The surface that the binder covers on the Roseivirga ribonuclease P protein component consists of an exposed β-strand and the helix beside it. The strand presents aromatic and aliphatic side chains, while the helix offers mainly lysines and glutamines. Every structure and binding outcome described here comes from computational prediction, not from measurement.

The target sequence is: MTEVRADIYRNTFPKTERLYKKKLIQELFDKGSSFYLYPFKVIYFDTKEESVPNQVLFSVSKRKFKTAVARNRIKRQLREGYRLNKRLAGTSGYLIAFIYTADKQQESRMIHKKMVKALQKLAQLHA

The starting design is a 64-residue minibinder: MKYYIVEAYSLNGNLLFLVRLKSLRAAYQSARFVTSMFKEDGEKFKMSISDEKTGKVYFEYIYQ

Predicted starting complex, target first:
């Protein structure tokens, strides 16, 4: 192996990048800033801990999507879009929530496109 | 404290984008970024920047 390419640093979503600790979630929602970009709202908070990865959660409106199956399908679309494009944020140590608020499930291609744009917007707000 | 609202709606009135920012410079930067993004996607929209408290409109743009 003569060269290791940047693509060997894969589009994964390990446990360390998942926001699940109650106190961190509370901090995000109490202190975070937000923007809306159809079809979801983005809430974000810079912890200033530059040595740790971003930690992300995905949420789907129970009011608009009554079954867990429907909500989990949308969550998977969001997670895949994030996983494949997370480097576009250009940040570390952020807490982030993507909250799907549209009335209907959208195609994965659209979700992924909007995830790219949301991450690029987050990068722009960081700069 | 003065906040500026950047918002974009589809021509049918559906909300496409919303952000609240502390400076007018940041609001124009955000509006330019989002305008470019929607145009790239062929999205038709109305964009505005306004003062949160007074409602004064600093910028409007329609892409059809």
């Amino acid at each position: 192996m003569t060269e290791v390419r940047a693509d060997i640093y894969r589009n994964t979503f390990p446990k360390t990048e998942r926001l699940y600790k109650k106190k961190l979630i509370q901090e995000l929602f109490d202190k975070g800033s937000s923007f809306y970009l159809y079809p979801f709202k983005v809430i974000y908070f810079d912890t200033k801990e530059e040595s740790v990865p971003n930690q992300v959660l995905f949420s789907v409106s129970k009011r608009k999507f009554k079954t867990a199956v429907a909500r989990n399908r949308i969550k998977r679309q969001l997670r895949e879009g994030y996983r494949l494009n997370k480097r576009l944020a250009g940040t570390s140590g952020y807490l982030i929530a993507f909250i799907y608020t549209a009335d209907k499930q959208q195609e994965s291609r659209m979700i992924h496109k909007k995830m790219v744009k949301a991450l690029q917007k987050l990068a722009q707000l960081h700069a | 404290m003065k906040y500026y609202i950047v918002e974009a709606y589809s021509l049918n009135g559906n909300l496409l984008f919303l952000v609240r920012l502390k400076s007018l410079r940041a609001a124009y930067q955000s509006a330019r970024f989002v305008t470019s993004m929607f145009k790239e996607d062929g999205e038709k929209f109305k964009m505005s920047i306004s003062d949160e408290k007074t409602g004064k409109v600093y910028f409007e743009y329609i892409y059809q």

The binder's second strand pairs with the target strand, with backbone hydrogen bonds from L16 and L18 to target Y38 and Y36. Between them, binder F17 lies against target F35, L37 and K121. The binder's first helix runs along the target helix from K113 to Q124. Each mutant is made from, and compared with, the best design so far, called the template. All edits are in the binder.

The first mutant carries L15Y, at a loop leucine that rests on target Y36. It is predicted to diminish binding sharply. The tyrosine still lies against Y36 and adds a hydrogen bond involving the backbone, so the contacts do not explain the loss.

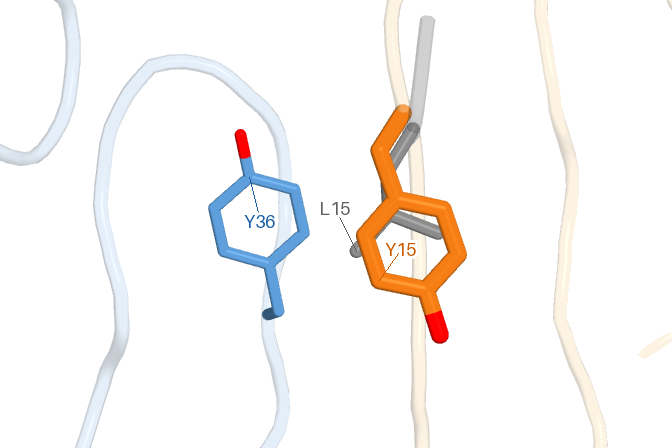
L15Y beside target Y36, with the old side chain in gray, the new one in orange and the target in blue. Throughout, dashed lines are the polar contacts of just the one model drawn; a bond that most other predictions lack is treated as absent in the text.

S30D replaces a helix serine that hydrogen-bonds to target K121. The edit is computed to be unfavorable. Aspartate forms a salt bridge with K121, but binder F17 loses target F35, and binder F33 trades target Q120 and Q124 for K117. In this template, the charge pair may come at the expense of aromatic packing nearby.

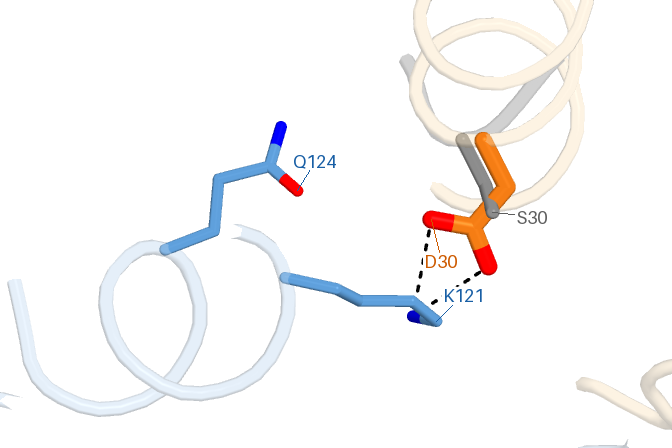
S30D with target K121 and Q124.

S30T adds a methyl group to the same partner of target K121, and the predicted effect is strongly unfavorable. Threonine keeps the hydrogen bond and presses against the lysine, while binder F17 loses both F35 and K121 of the target. The branched side chain may disturb the seating of that phenylalanine.

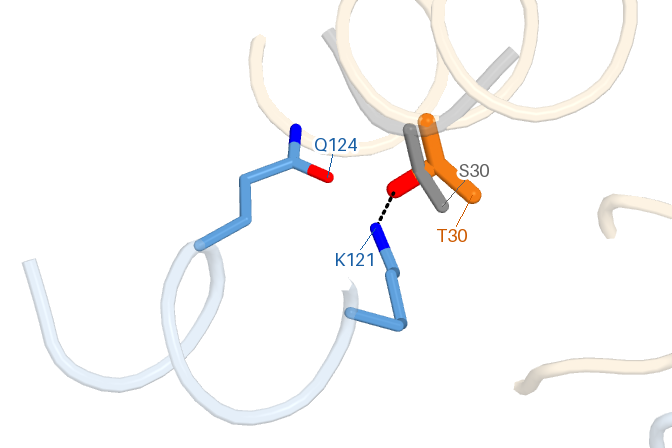
S30T with target K121 and Q124.

Another mutant combines L15M, L18V, L21A and F33D. In the template, L15 and L18 meet target Y36, L21 grazes target L125, and F33 spreads over target Q120, K121 and Q124. Predicted binding is greatly diminished. The Y36 contacts survive, A21 has no lasting partner, and D33 forms a salt bridge with K121 and keeps Q124 but loses Q120. A carboxylate may substitute poorly for a broad ring, although the other edits could share the blame.

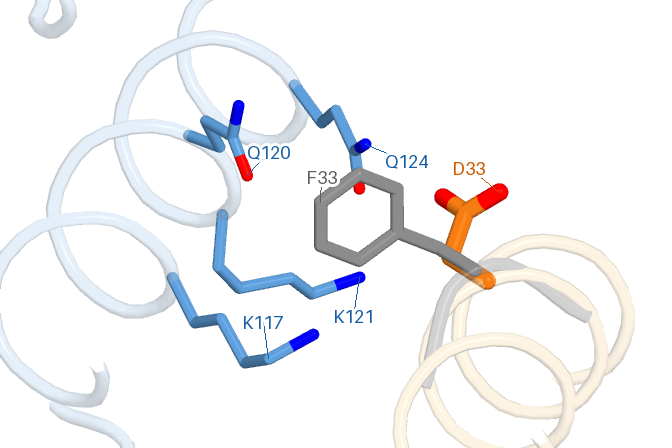
F33D among target K117, Q120, K121 and Q124.

L16V, L18M, L21K and D41A alter the residues paired with target Y38 and Y36, the leucine near target L125, and an aspartate against target K113. The set is computed to be highly unfavorable. The binder can no longer be placed reliably on the target, so no particular contact accounts for the result.

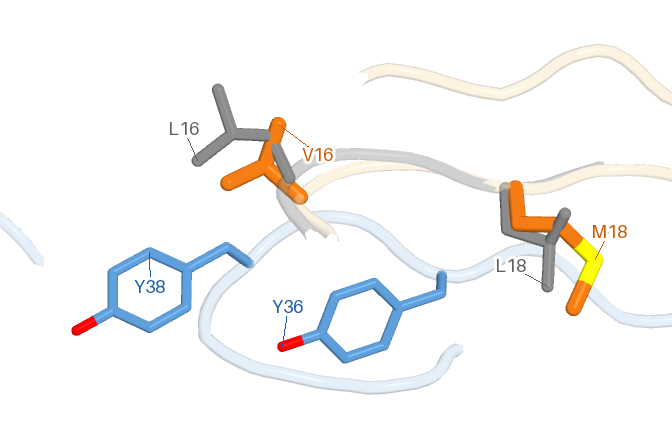
L18M and L16V, overlaid on the template's pose, with target Y36 and Y38.

L18A shortens the residue whose backbone pairs with target Y36, and K39I replaces a helix lysine with no persistent target contact. Together they are predicted to boost binding greatly, and this mutant becomes the template. Alanine keeps the backbone bond and isoleucine stays clear of the target, so the contacts leave the gain unexplained. Less bulk beside Y36 might ease strand pairing, or isoleucine might help the binder's own fold; neither edit is tested alone.

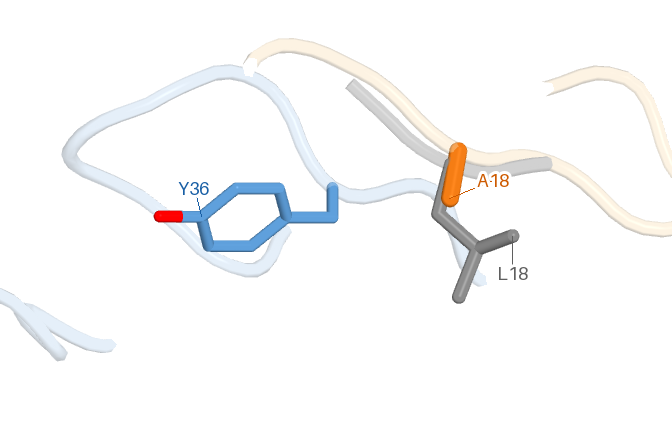
L18A next to target Y36.

A18T and D41L change that alanine opposite target Y36 and an aspartate that now forms salt bridges with target K113 and K117. The pair is computed to be very unfavorable, and no dependable binding mode emerges. Leucine cannot compensate the lysines' charge, which is one plausible cause, and added bulk at binder position 18 is another.

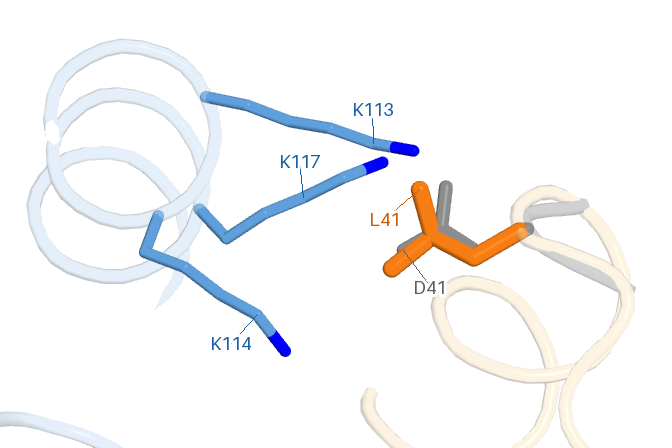
D41L, superimposed on the template's pose, near target K113, K114 and K117.

L15W, F17L, S30W and D41W reach across the whole interface. The original residues touch, respectively, target Y36, the F35–L37–K121 patch, K121, and K113 with K117. These edits diminish predicted binding severely and leave the arrangement of the complex uncertain. Three tryptophans may be too large to accommodate, especially as two displace polar partners of the target lysines.

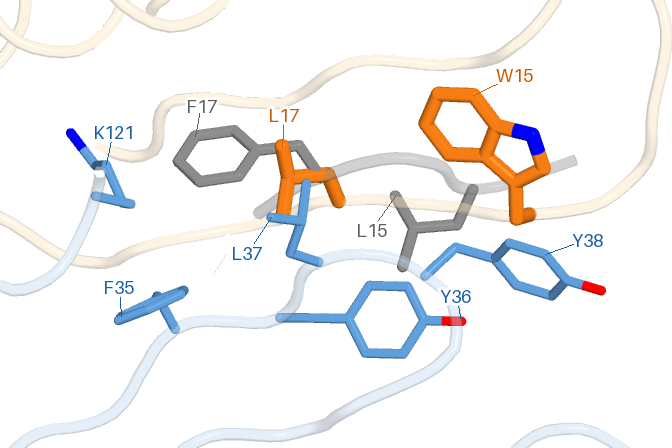
F17L and L15W, overlaid on the template's pose, with target F35, Y36, L37, Y38 and K121.

In the mutant F17D, A18V, V19I and V34E, the first three edits replace strand residues facing target F35, Y36, L37 and K121, and the fourth replaces a helix valine against K121. The computed outcome is strongly unfavorable, with no trustworthy placement of the binder. Carboxylates at two nonpolar packing positions probably cost much to desolvate, even with a lysine close by.

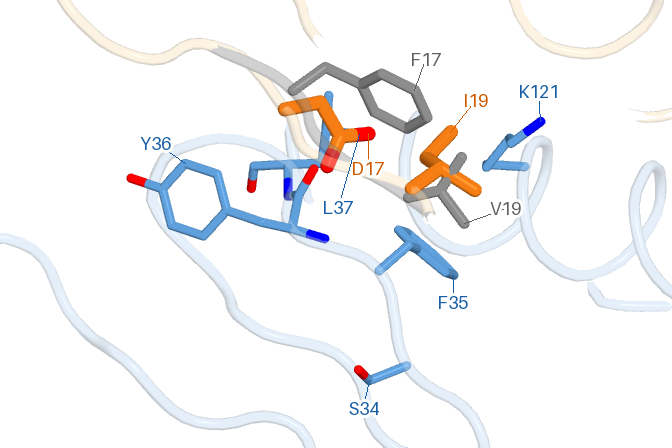
F17D and V19I, set onto the template's pose, with target S34, F35, Y36, L37 and K121.

L16M, F17A, A18S and F33Y affect the backbone partners of target Y38 and Y36, the ring on target F35, L37 and K121, and the ring along the target helix. Binding is predicted to diminish greatly. Both backbone bonds persist, Y33 still covers target Q120, K121 and Q124, and binder V19 now reaches K121. A17, however, only brushes target Y36 and L37, which makes the missing ring the likeliest cause.

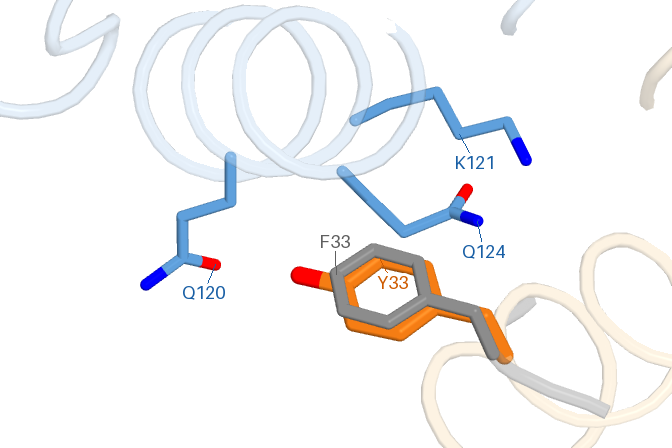
F33Y against target Q120, K121 and Q124.

L15F, L16E, V34M and E40D replace residues that engage target Y36, Y38, K121 and K117 in turn, the last through a salt bridge. This combination is computed to be highly unfavorable, and its docking is unresolved. Aspartate has a shorter reach than glutamate, and the larger residues at 15 and 34 may crowd the interface, but these effects cannot be separated.

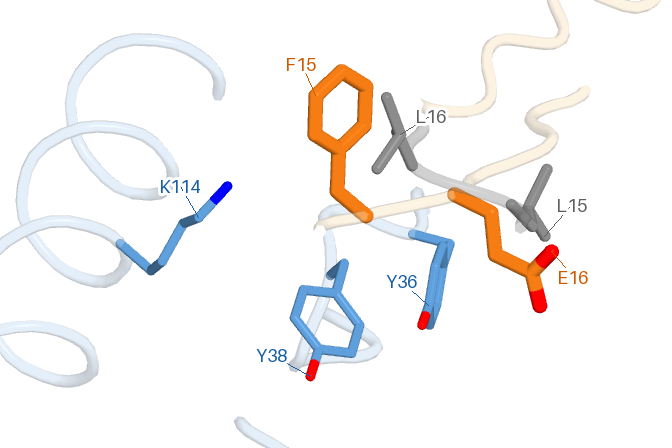
L16E and L15F, overlaid on the template's pose, with target Y36, Y38 and K114.

L16M is next made alone, at the residue whose backbone bonds to target Y38. It is predicted to boost binding and joins L18A and K39I in the template. The same backbone bond remains and no contact is added. The flexible, unbranched methionine may sit more easily beside the tyrosine, though the contacts do not show this.

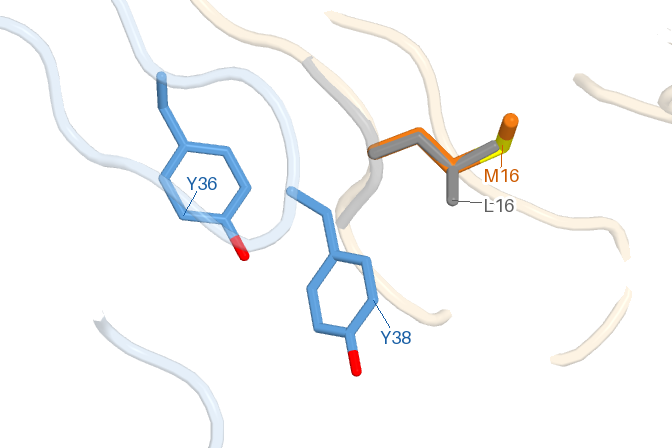
L16M with target Y36 and Y38.

A18I enlarges the alanine paired with target Y36 and is computed to be unfavorable. Isoleucine retains the backbone bond and even adds packing against Y36. Because the edit stands alone, it suggests that this position prefers a small side chain and that extra contact need not mean a better fit.

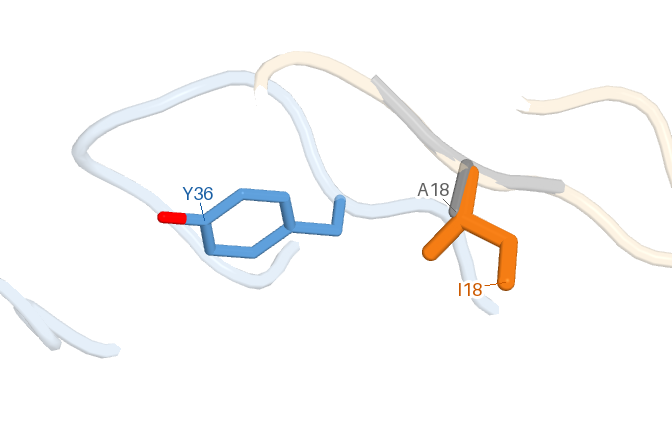
A18I next to target Y36.

F17Y, A18Q, M37F and F38W each add bulk. In the template, F17 occupies the patch around target F35, A18 pairs with target Y36, M37 leans on target K117, and F38 meets target L37. Predicted binding diminishes steeply, and the model settles on no reliable complex. Overfilling a close-fitting interface is a reasonable interpretation.

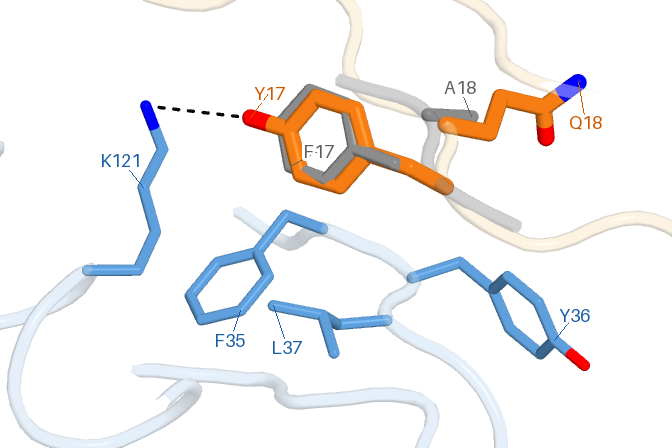
F17Y and A18Q with target F35, Y36, L37 and K121.

F17S, Q29K, S30D and F33Y change the ring on target F35, L37 and K121, a glutamine grazing target Q124, the serine bonded to K121, and the ring over target Q120, K121 and Q124. The mutant is computed to be unfavorable. D30 forms a salt bridge with K121 and binder M37 gains target L37, but S17 and K29 make only glancing contacts, and Y33 keeps Q124 alone. The lost aromatic packing probably outweighs the additions.

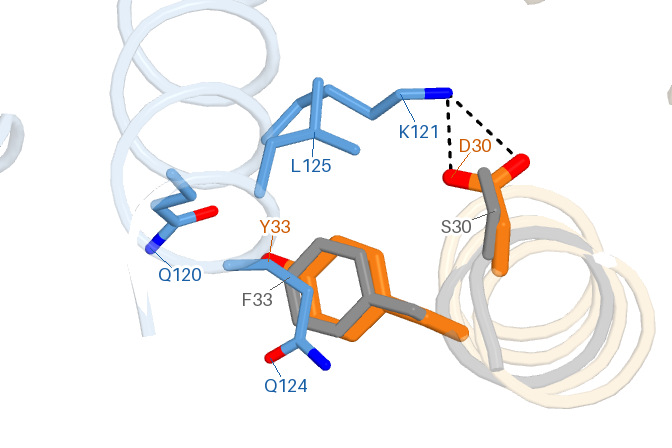
F33Y and S30D with target Q120, K121, Q124 and L125.

M16V, F17V, A18Y and M37E rewrite the strand segment lying along target F35 to Y38, together with the methionine on target K117. The prediction is strongly unfavorable and gives no credible binding geometry. Shrinking binder position 17 while enlarging 18 may spoil the fit between the strands, though no edit is isolated.

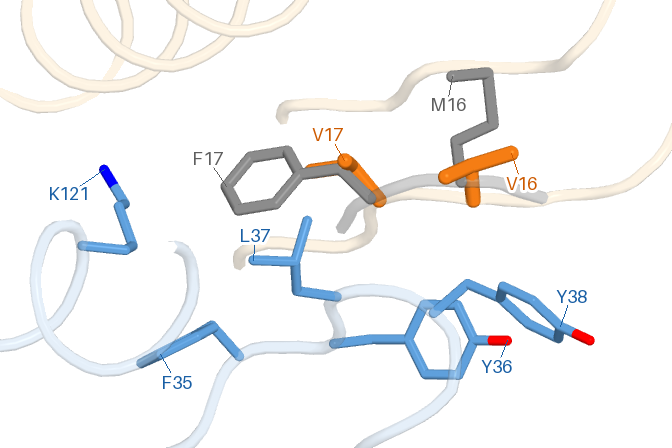
F17V and M16V, superimposed on the template's pose, with target F35, Y36, L37, Y38 and K121.

Y3P, E7R, V19Q and S30D involve two residues without stable target contacts, a valine against target F35, and the serine bonded to target K121. The combination is computed to be favorable, and all four edits enter the template. P3 and R7 remain off the interface. Q19 keeps the F35 contact and hydrogen-bonds to target Y44 and the backbone of target S34, while D30 forms a salt bridge with K121. Binder K2 also gains a hydrogen bond to target S33, and binder M37 reaches target L37. The extended polar network plausibly explains the gain. S30D, unfavorable alone in the starting design, here costs no aromatic contacts, so its effect may depend on its surroundings.

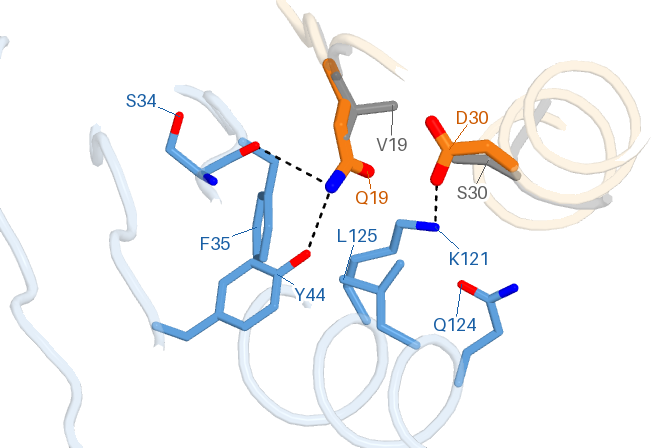
V19Q and S30D with target S34, F35, Y44, K121, Q124 and L125.

F17A and D30N remove the ring on target F35, L37 and K121 and the charge paired with K121. They are predicted to diminish binding greatly. N30 and binder Q19 both hydrogen-bond to the lysine, but A17 merely skims target Y36 and L37. These hydrogen bonds apparently cannot make up for losing the ring and the salt bridge together.

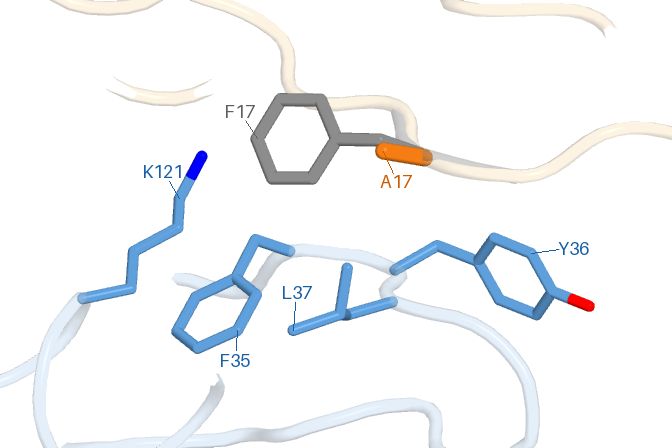
F17A with target F35, Y36, L37 and K121.

The best design overall carries Y3P, E7R, L16M, L18A, V19Q, S30D and K39I, and is computed to be far more favorable than the start. Its sequence is: MKPYIVRAYSLNGNLMFAQRLKSLRAAYQDARFVTSMFIEDGEKFKMSISDEKTGKVYFEYIYQ

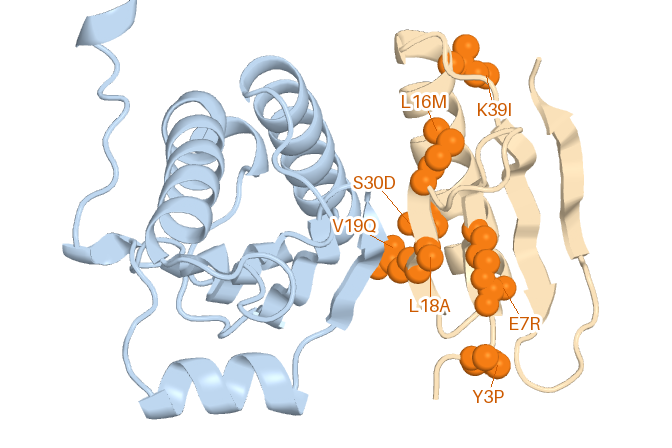
The final complex, with the target in pale blue, the binder in pale orange and the side chains that differ from the start as orange spheres.

The predictions favor a binder that pairs its strand with the backbone of target Y36 and Y38 and sets a phenylalanine, at binder position 17, onto target F35, L37 and K121. Every mutant lacking that phenylalanine is computed to be unfavorable, although each also carries other edits. Around it, single edits favor leucine over tyrosine at 15, methionine over leucine at 16, and alanine over isoleucine at 18. Glutamine at 19, favored as part of a combination, extends the interface to target S34 and Y44.

On the binder's helix, the predictions favor keeping nonpolar F33, V34, M37 and F38 against target L37 and the long side chains of the target helix. Acidic E40 and D41 pair with target K117, and D30 pairs with target K121, though that aspartate is favored only alongside other edits. The predictions argue against threonine at binder position 30, carboxylates in place of the nonpolar packing residues, and several enlarged side chains at once. A new hydrogen bond or salt bridge is not expected to help if it displaces the aromatic packing.